Designing a minibinder against an iron-sulfur cluster assembly accessory protein

A tyrosine flanked by histidines marks the binding site on this iron-sulfur cluster assembly accessory protein from a Chloroflexota bacterium. It sits on a strand leading into hydrophobic residues, with a charged patch nearby. All structures and binding effects described here are computed, not measured.

The target sequence is: MPLIFTERARAALKRLLDETEHEPGQVIRMRSDVHGHYHLVLGARQEDDQAVEHEGEVVLVIKASVGAHLAEHLRGAELDILETAEGPVLDVPKVQEGR

The 67-residue starting binder is: MLTEKERRKLLDELHDAMVDDYNAAKTEEERKAVMRRYKKLFKEVAKSPKQARNYINGAGSLLVSNQ

Backbone model:
């Protein structure tokens, strides 16, 4: 059950990966915290992670349970990355807090 | 002996498990117990107290959702 990212978001993820010093084999990985916020971190692709591509390149991997939850919440709506005064932010429509 | 790559992988796996257990817990007491257990595990695996705190607190993220 794939998540949908805007073209702008996928391009922003590619730029973020290129601009961040990382080792071969590291990727940007989306996971959640205990407060329900989503984080993008440098990490390694895990066995069940979902992949997001930009121009044939994997630019993001997503913890499977996080991807499934977001896909159910968004129901095909696209995720975006917005530029703010404090830097880029993953724009997720409001979700149910705590589960 | 863990390499640094192996340590980071294990810490990432512990973080994933902590969130899963936290979300599966049914009471606040259970959630507190999850946090106490995983704090101990992070401290045992991390190279330093700073690295452990980074995983416990979620520091080091490239970006965070606006929720």
């Amino acid at each position: 059950m794939p998540l949908i990212f805007t073209e702008r978001a996928r391009a922003a993820l590619k730029r973020l990966l290129d601009e961040t010093e990382h080792e071969p084999g590291q990727v940007i990985r989306m996971r959640s915290d205990v407060h329900g916020h989503y984080h993008l971190v440098l990490g390694a692709r895990q066995e069940d992670d979902q992949a997001v591509e930009h121009e044939g390149e994997v630019v993001l991997v997503i913890k499977a349970s996080v991807g499934a939850h977001l896909a159910e919440h968004l129901r095909g709506a696209e995720l975006d990355i917005l530029e703010t005064a404090e830097g880029p932010v993953l724009d997720v429509p409001k979700v149910q807090e705590g589960r | 002996m863990l390499t640094e790559k192996e340590r980071r992988k294990l810490l990432d796996e512990l973080h994933d498990a902590m969130v899963d257990d936290y979300n599966a817990a049914k009471t606040e007491e259970e959630r507190k117990a999850v946090m106490r257990r995983y704090k101990k595990l992070f401290k045992e695996v991390a190279k330093s107290p700073k690295q452990a705190r980074n995983y416990i607190n979620g520091a080091g993220s490239l970006l965070v959702s606006n929720q």

The binder's first helix faces the charged patch, where R8, D12, D16 and D20 form salt bridges with target E23, R31, R29 and K63, respectively. Its C-terminal tail runs along target Y38 to L42 and reaches L90. Each mutant alters the binder and is compared with the incumbent, the best design so far.

The first mutant, D12E/S61A, underperforms badly in silico. In the incumbent, helix residue D12 pairs with target R31, and tail residue S61 hydrogen-bonds to target H39. Glutamate lengthens the acid's reach and alanine removes the hydroxyl. Either could be costly, but no reliable bound structure emerges to show which.

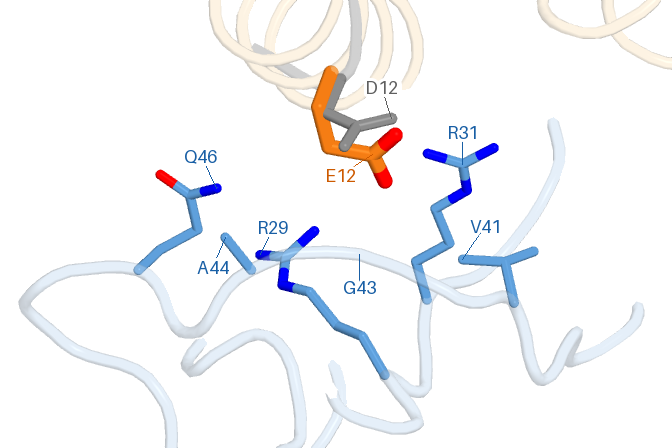
D12E overlaid on the incumbent's pose near target R29 and R31, with the old side chain gray, the new one orange and target residues blue. Dashes in these pictures mark polar contacts in a single prediction; some don't hold up in repeat predictions, and the text doesn't count them.

For Y22N/Y55L, the predicted effect is strongly negative. The binder's Y22 rests against target V34, while Y55, in the third helix, only grazes target R31. Losing these aromatic rings could harm the interface or the binder's fold; the mutant cannot be placed on the target with confidence.

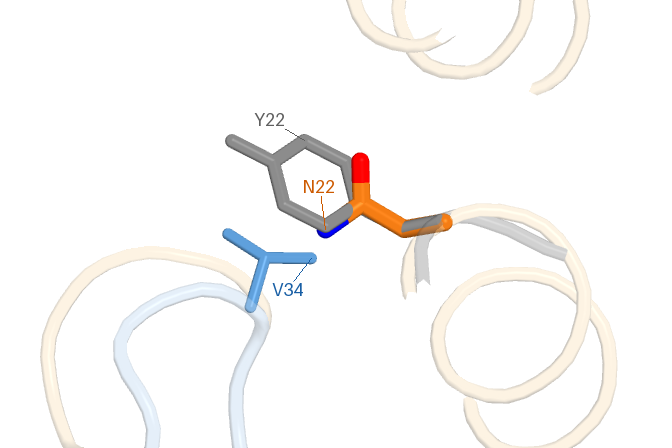
Y22N overlaid on the incumbent's pose beside target V34.

L62F is essentially neutral in silico. Like leucine, phenylalanine at this tail position contacts target L16, V41 and L42, but the backbone hydrogen bond to target L40 disappears, as do N66's bonds to target L90 and D91. The patch seems to accept a ring without rewarding it, and leucine stays.

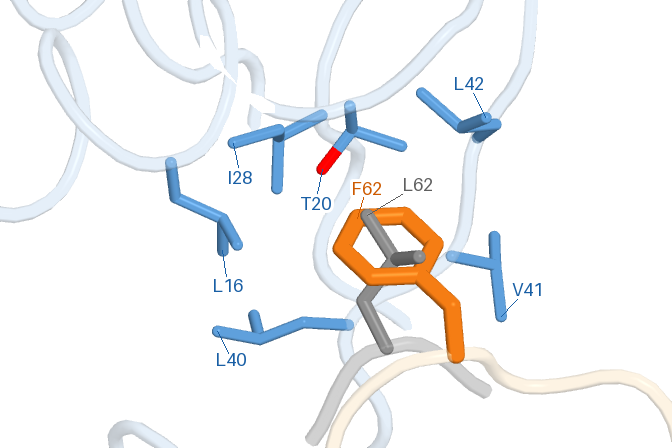
L62F among target L16, L40, V41 and L42.

V64K/S65I outperforms the incumbent in silico by a wide margin. Tail position 64 leaves target H39 to lie against V89 and form a backbone hydrogen bond with L90. Isoleucine gives up serine's hydrogen bonds to target Y38 but packs against Y38, H39 and L90. Better hydrophobic burial and a resettled tail plausibly explain the gain, though neither mutation can claim it alone. Both are carried forward.

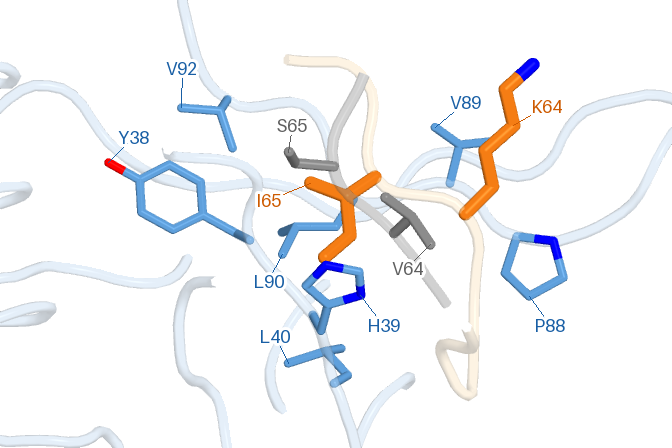
V64K/S65I beside target Y38, H39, V89 and L90.

The predicted effect of D16Y/I65F is sharply negative. Tyrosine in the first helix hydrogen-bonds to the backbone of target S32 but forfeits aspartate's salt bridge to R29. The binder's D12 switches from target R31 to R29, and D20 loses target K63. Phenylalanine keeps isoleucine's partners, so the disturbed charge network is the more visible suspect.

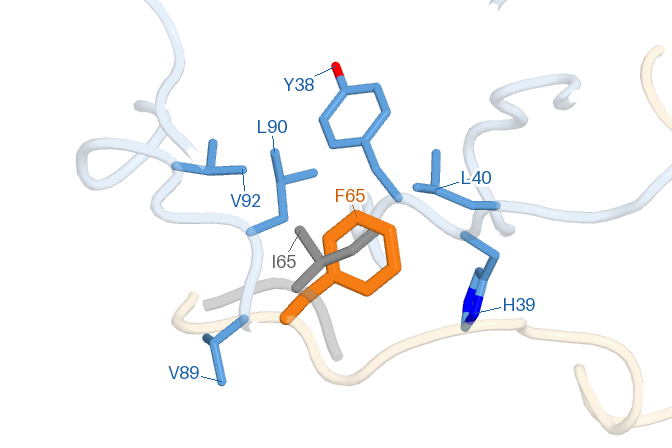
I65F beside target Y38, H39 and L90.

A24K/K43A outperforms the incumbent in silico. These positions, in the first and second helices, make no lasting contact with the target before or after mutation, and binder L63 even loses its contact with target V89. The interface does not explain the improvement, which may arise within the binder. This mutant becomes the incumbent.

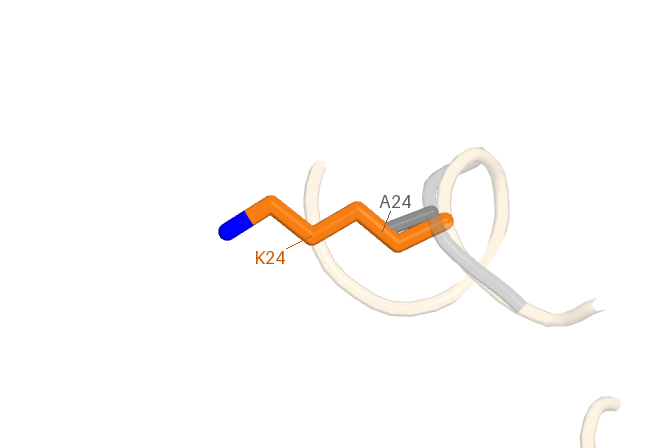
A24K, with no target residue near enough to draw.

Q67T underperforms in silico. The terminal glutamine lies against target H37 and Y38 and hydrogen-bonds to the Y38 backbone. Threonine touches Y38 and V92 but makes no such bond, and neighboring N66 loses its bond to target D91. A short, branched side chain appears to anchor the tail less well.

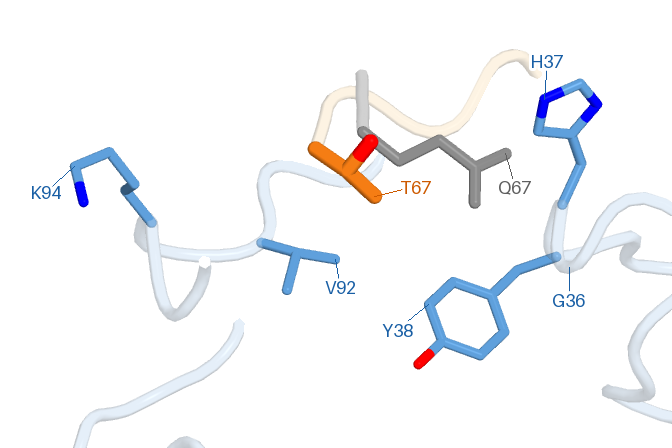
Q67T near target H37, Y38 and V92.

With Y22T/N57I, the predicted effect is large and negative. Threonine removes the ring that covers target V34, and isoleucine replaces a polar third-helix residue that only brushes target D33 and H39. Both are β-branched and could strain their helices, but there is no dependable pose to inspect.

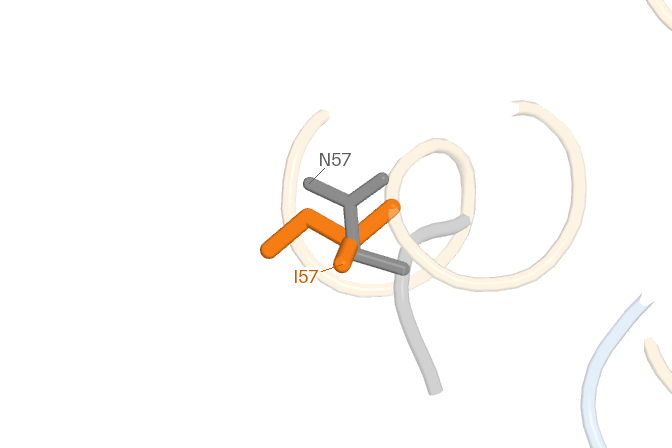
N57I overlaid on the incumbent's pose, with no target residue near enough to draw.

K64L/Q67N underperforms severely in silico. Both new residues keep their predecessors' contacts: target V89 and L90 for position 64, and H37 and Y38 for position 67. Elsewhere, G60 and N66 lose backbone hydrogen bonds to target H39 and V92, and L62 leaves target I28. The tail may sit less snugly, although other contacts appear and the size of the penalty is not well explained.

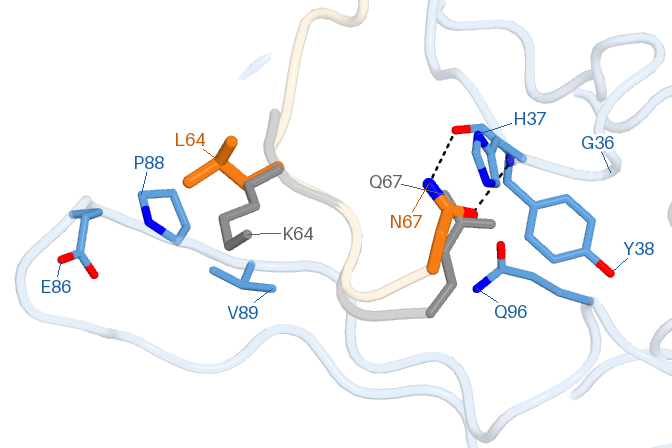
K64L/Q67N near target H37, Y38 and V89.

The predicted effect of A59G is positive. In the loop leading into the tail, alanine scarcely touches target R31 and V41; glycine is similarly peripheral and also brushes H39. Farther along, Q67 gains a hydrogen bond to the backbone of target G36. Glycine's backbone freedom may help the tail settle, and the mutation is kept.

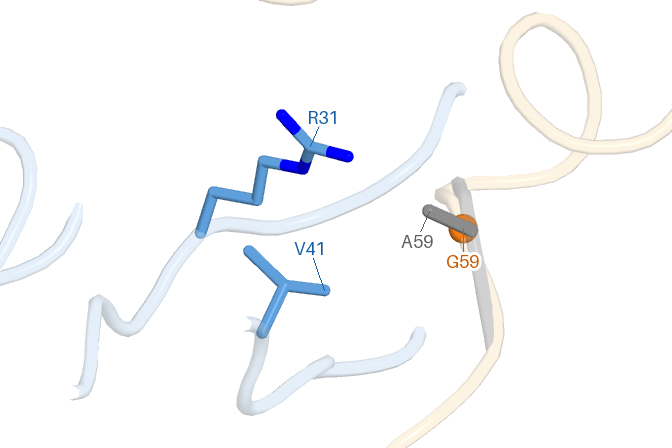
A59G near target R31 and V41.

I65L underperforms the new incumbent in silico. Isoleucine now contacts target Y38, H39, L40 and L90, whereas leucine retains only Y38 and L90, and Q67's bond to target G36 is lost. Since the two are isomers, shape probably matters here as well as hydrophobicity: branching close to the backbone suits an extended chain.

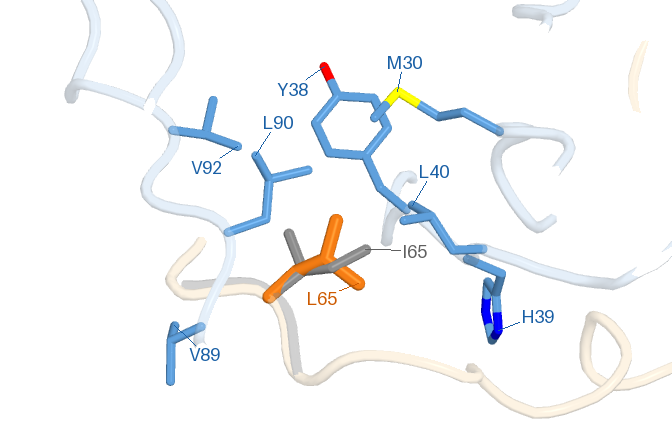
I65L among target Y38, H39, L40 and L90.

D20N/N57D has a strongly negative predicted effect. Neutral asparagine at position 20 loses the salt bridge to target K63, which pairs with binder D16 instead. Position 57 stays marginal but now carries a negative charge near target D33, while G58 and G60 lose backbone bonds to target R31 and H39. Either change in charge could be responsible.

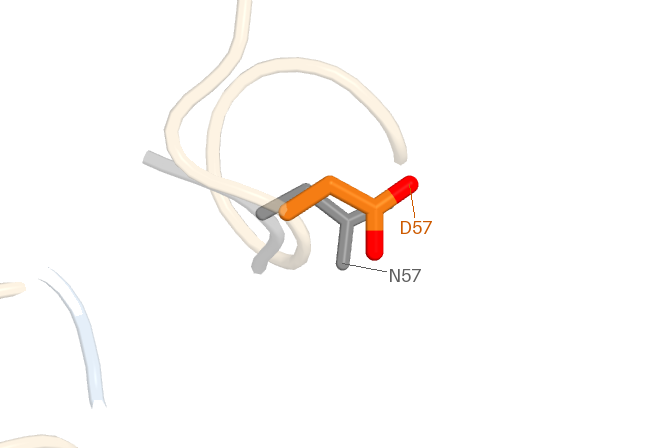
N57D, with no target residue near enough to draw.

E13R makes no appreciable difference in silico. Both glutamate and arginine at this first-helix position merely skim target Q46, which probably explains why reversing the charge matters so little. The incumbent stands.

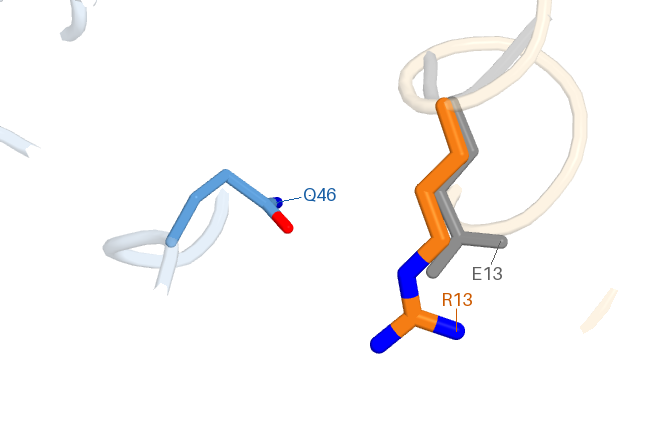
E13R beside target Q46.

For Y22M/Q67V, the predicted effect is negative. Methionine preserves the contact with target V34. Valine keeps Y38 and finds target L70, L79 and D91, but cannot make glutamine's hydrogen bonds to the G36 and Y38 backbone. As with threonine, new packing may not repay lost polar anchoring, though methionine could share the blame.

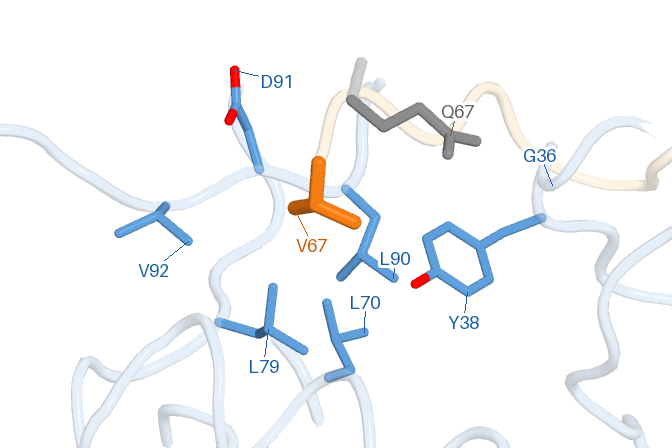
Q67V near target Y38, L70, L79 and D91.

D16E/L63Q underperforms heavily in silico. Glutamate retains the salt bridge to target R29 but loses contact with target K63. In the tail, leucine nestles among target L40, I81, P88 and L90, whereas glutamine finds no stable partner. Emptying this hydrophobic pocket is a likely cause, although the helix also loses R8's bridge to target E23.

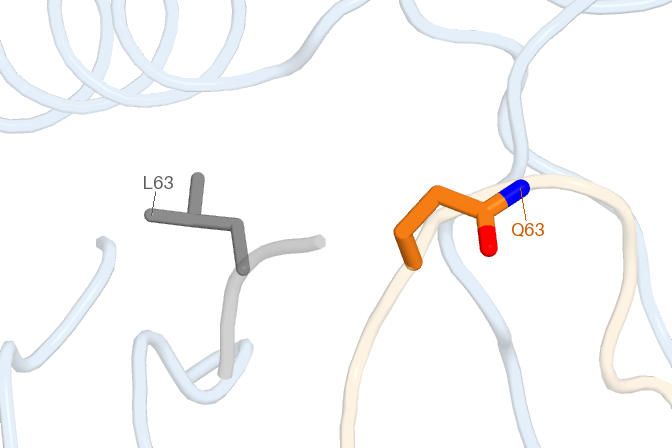
L63Q with the old binder overlaid on the new pose, and no target residue near enough to draw.

The predicted effect of G58I/K64V is markedly negative. In the incumbent, the backbone of loop residue G58 bonds to target R31, and K64 lies against target V89 while bonding to L90. Isoleucine could restrict the loop, and valine restores the starting residue at 64. With no trustworthy pose, their contributions remain unresolved.

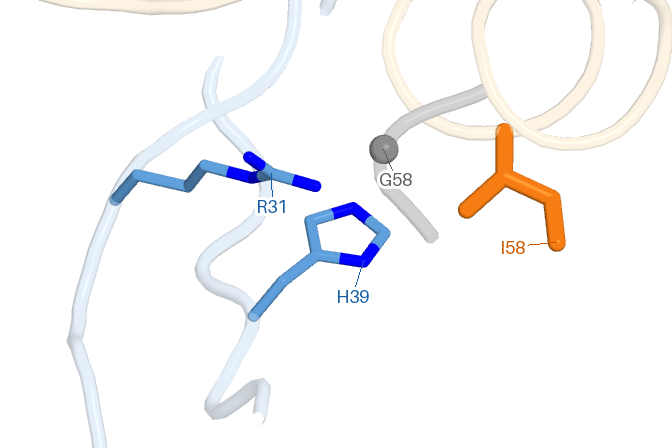
G58I overlaid on the incumbent's pose near target R31 and H39.

The best design overall carries A24K/K43A/A59G/V64K/S65I. It far outperforms the starting binder in silico, and its interface is modelled with confidence.

The final sequence is: MLTEKERRKLLDELHDAMVDDYNKAKTEEERKAVMRRYKKLFAEVAKSPKQARNYINGGGSLLKINQ

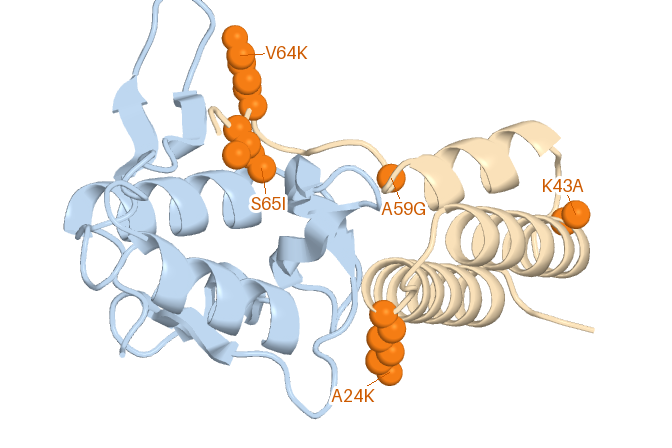
The final complex, with the target pale blue, the binder pale orange and side chains that differ from the start shown as orange spheres.

For this target, the predictions favor an extended tail that pairs its backbone with target L40, L90 and V92 while filling the hydrophobic surface between them. Binder position 62 takes leucine, or about equally phenylalanine, against target L16, V41 and L42. Leucine at 63 fills the pocket by target I81 and P88, and isoleucine at 65 fits against target Y38 to L40 better than leucine does. Lysine is favored at 64, though only tested alongside other changes. Glutamine at 67 fastens the end to the target's G36 and Y38 backbone, and glycines suit the loop at 58 and 59.

On the first helix, the predictions favor keeping aspartates at 12, 16 and 20 opposite target R31, R29 and K63, arginine at 8 opposite target E23, and tyrosine at 22 over target V34, while position 13 tolerates either charge. They argue against shortening residue 67 and, on the less certain evidence of paired mutations, against altering the aspartates, adding bulk at 58 or placing a polar side chain at 63.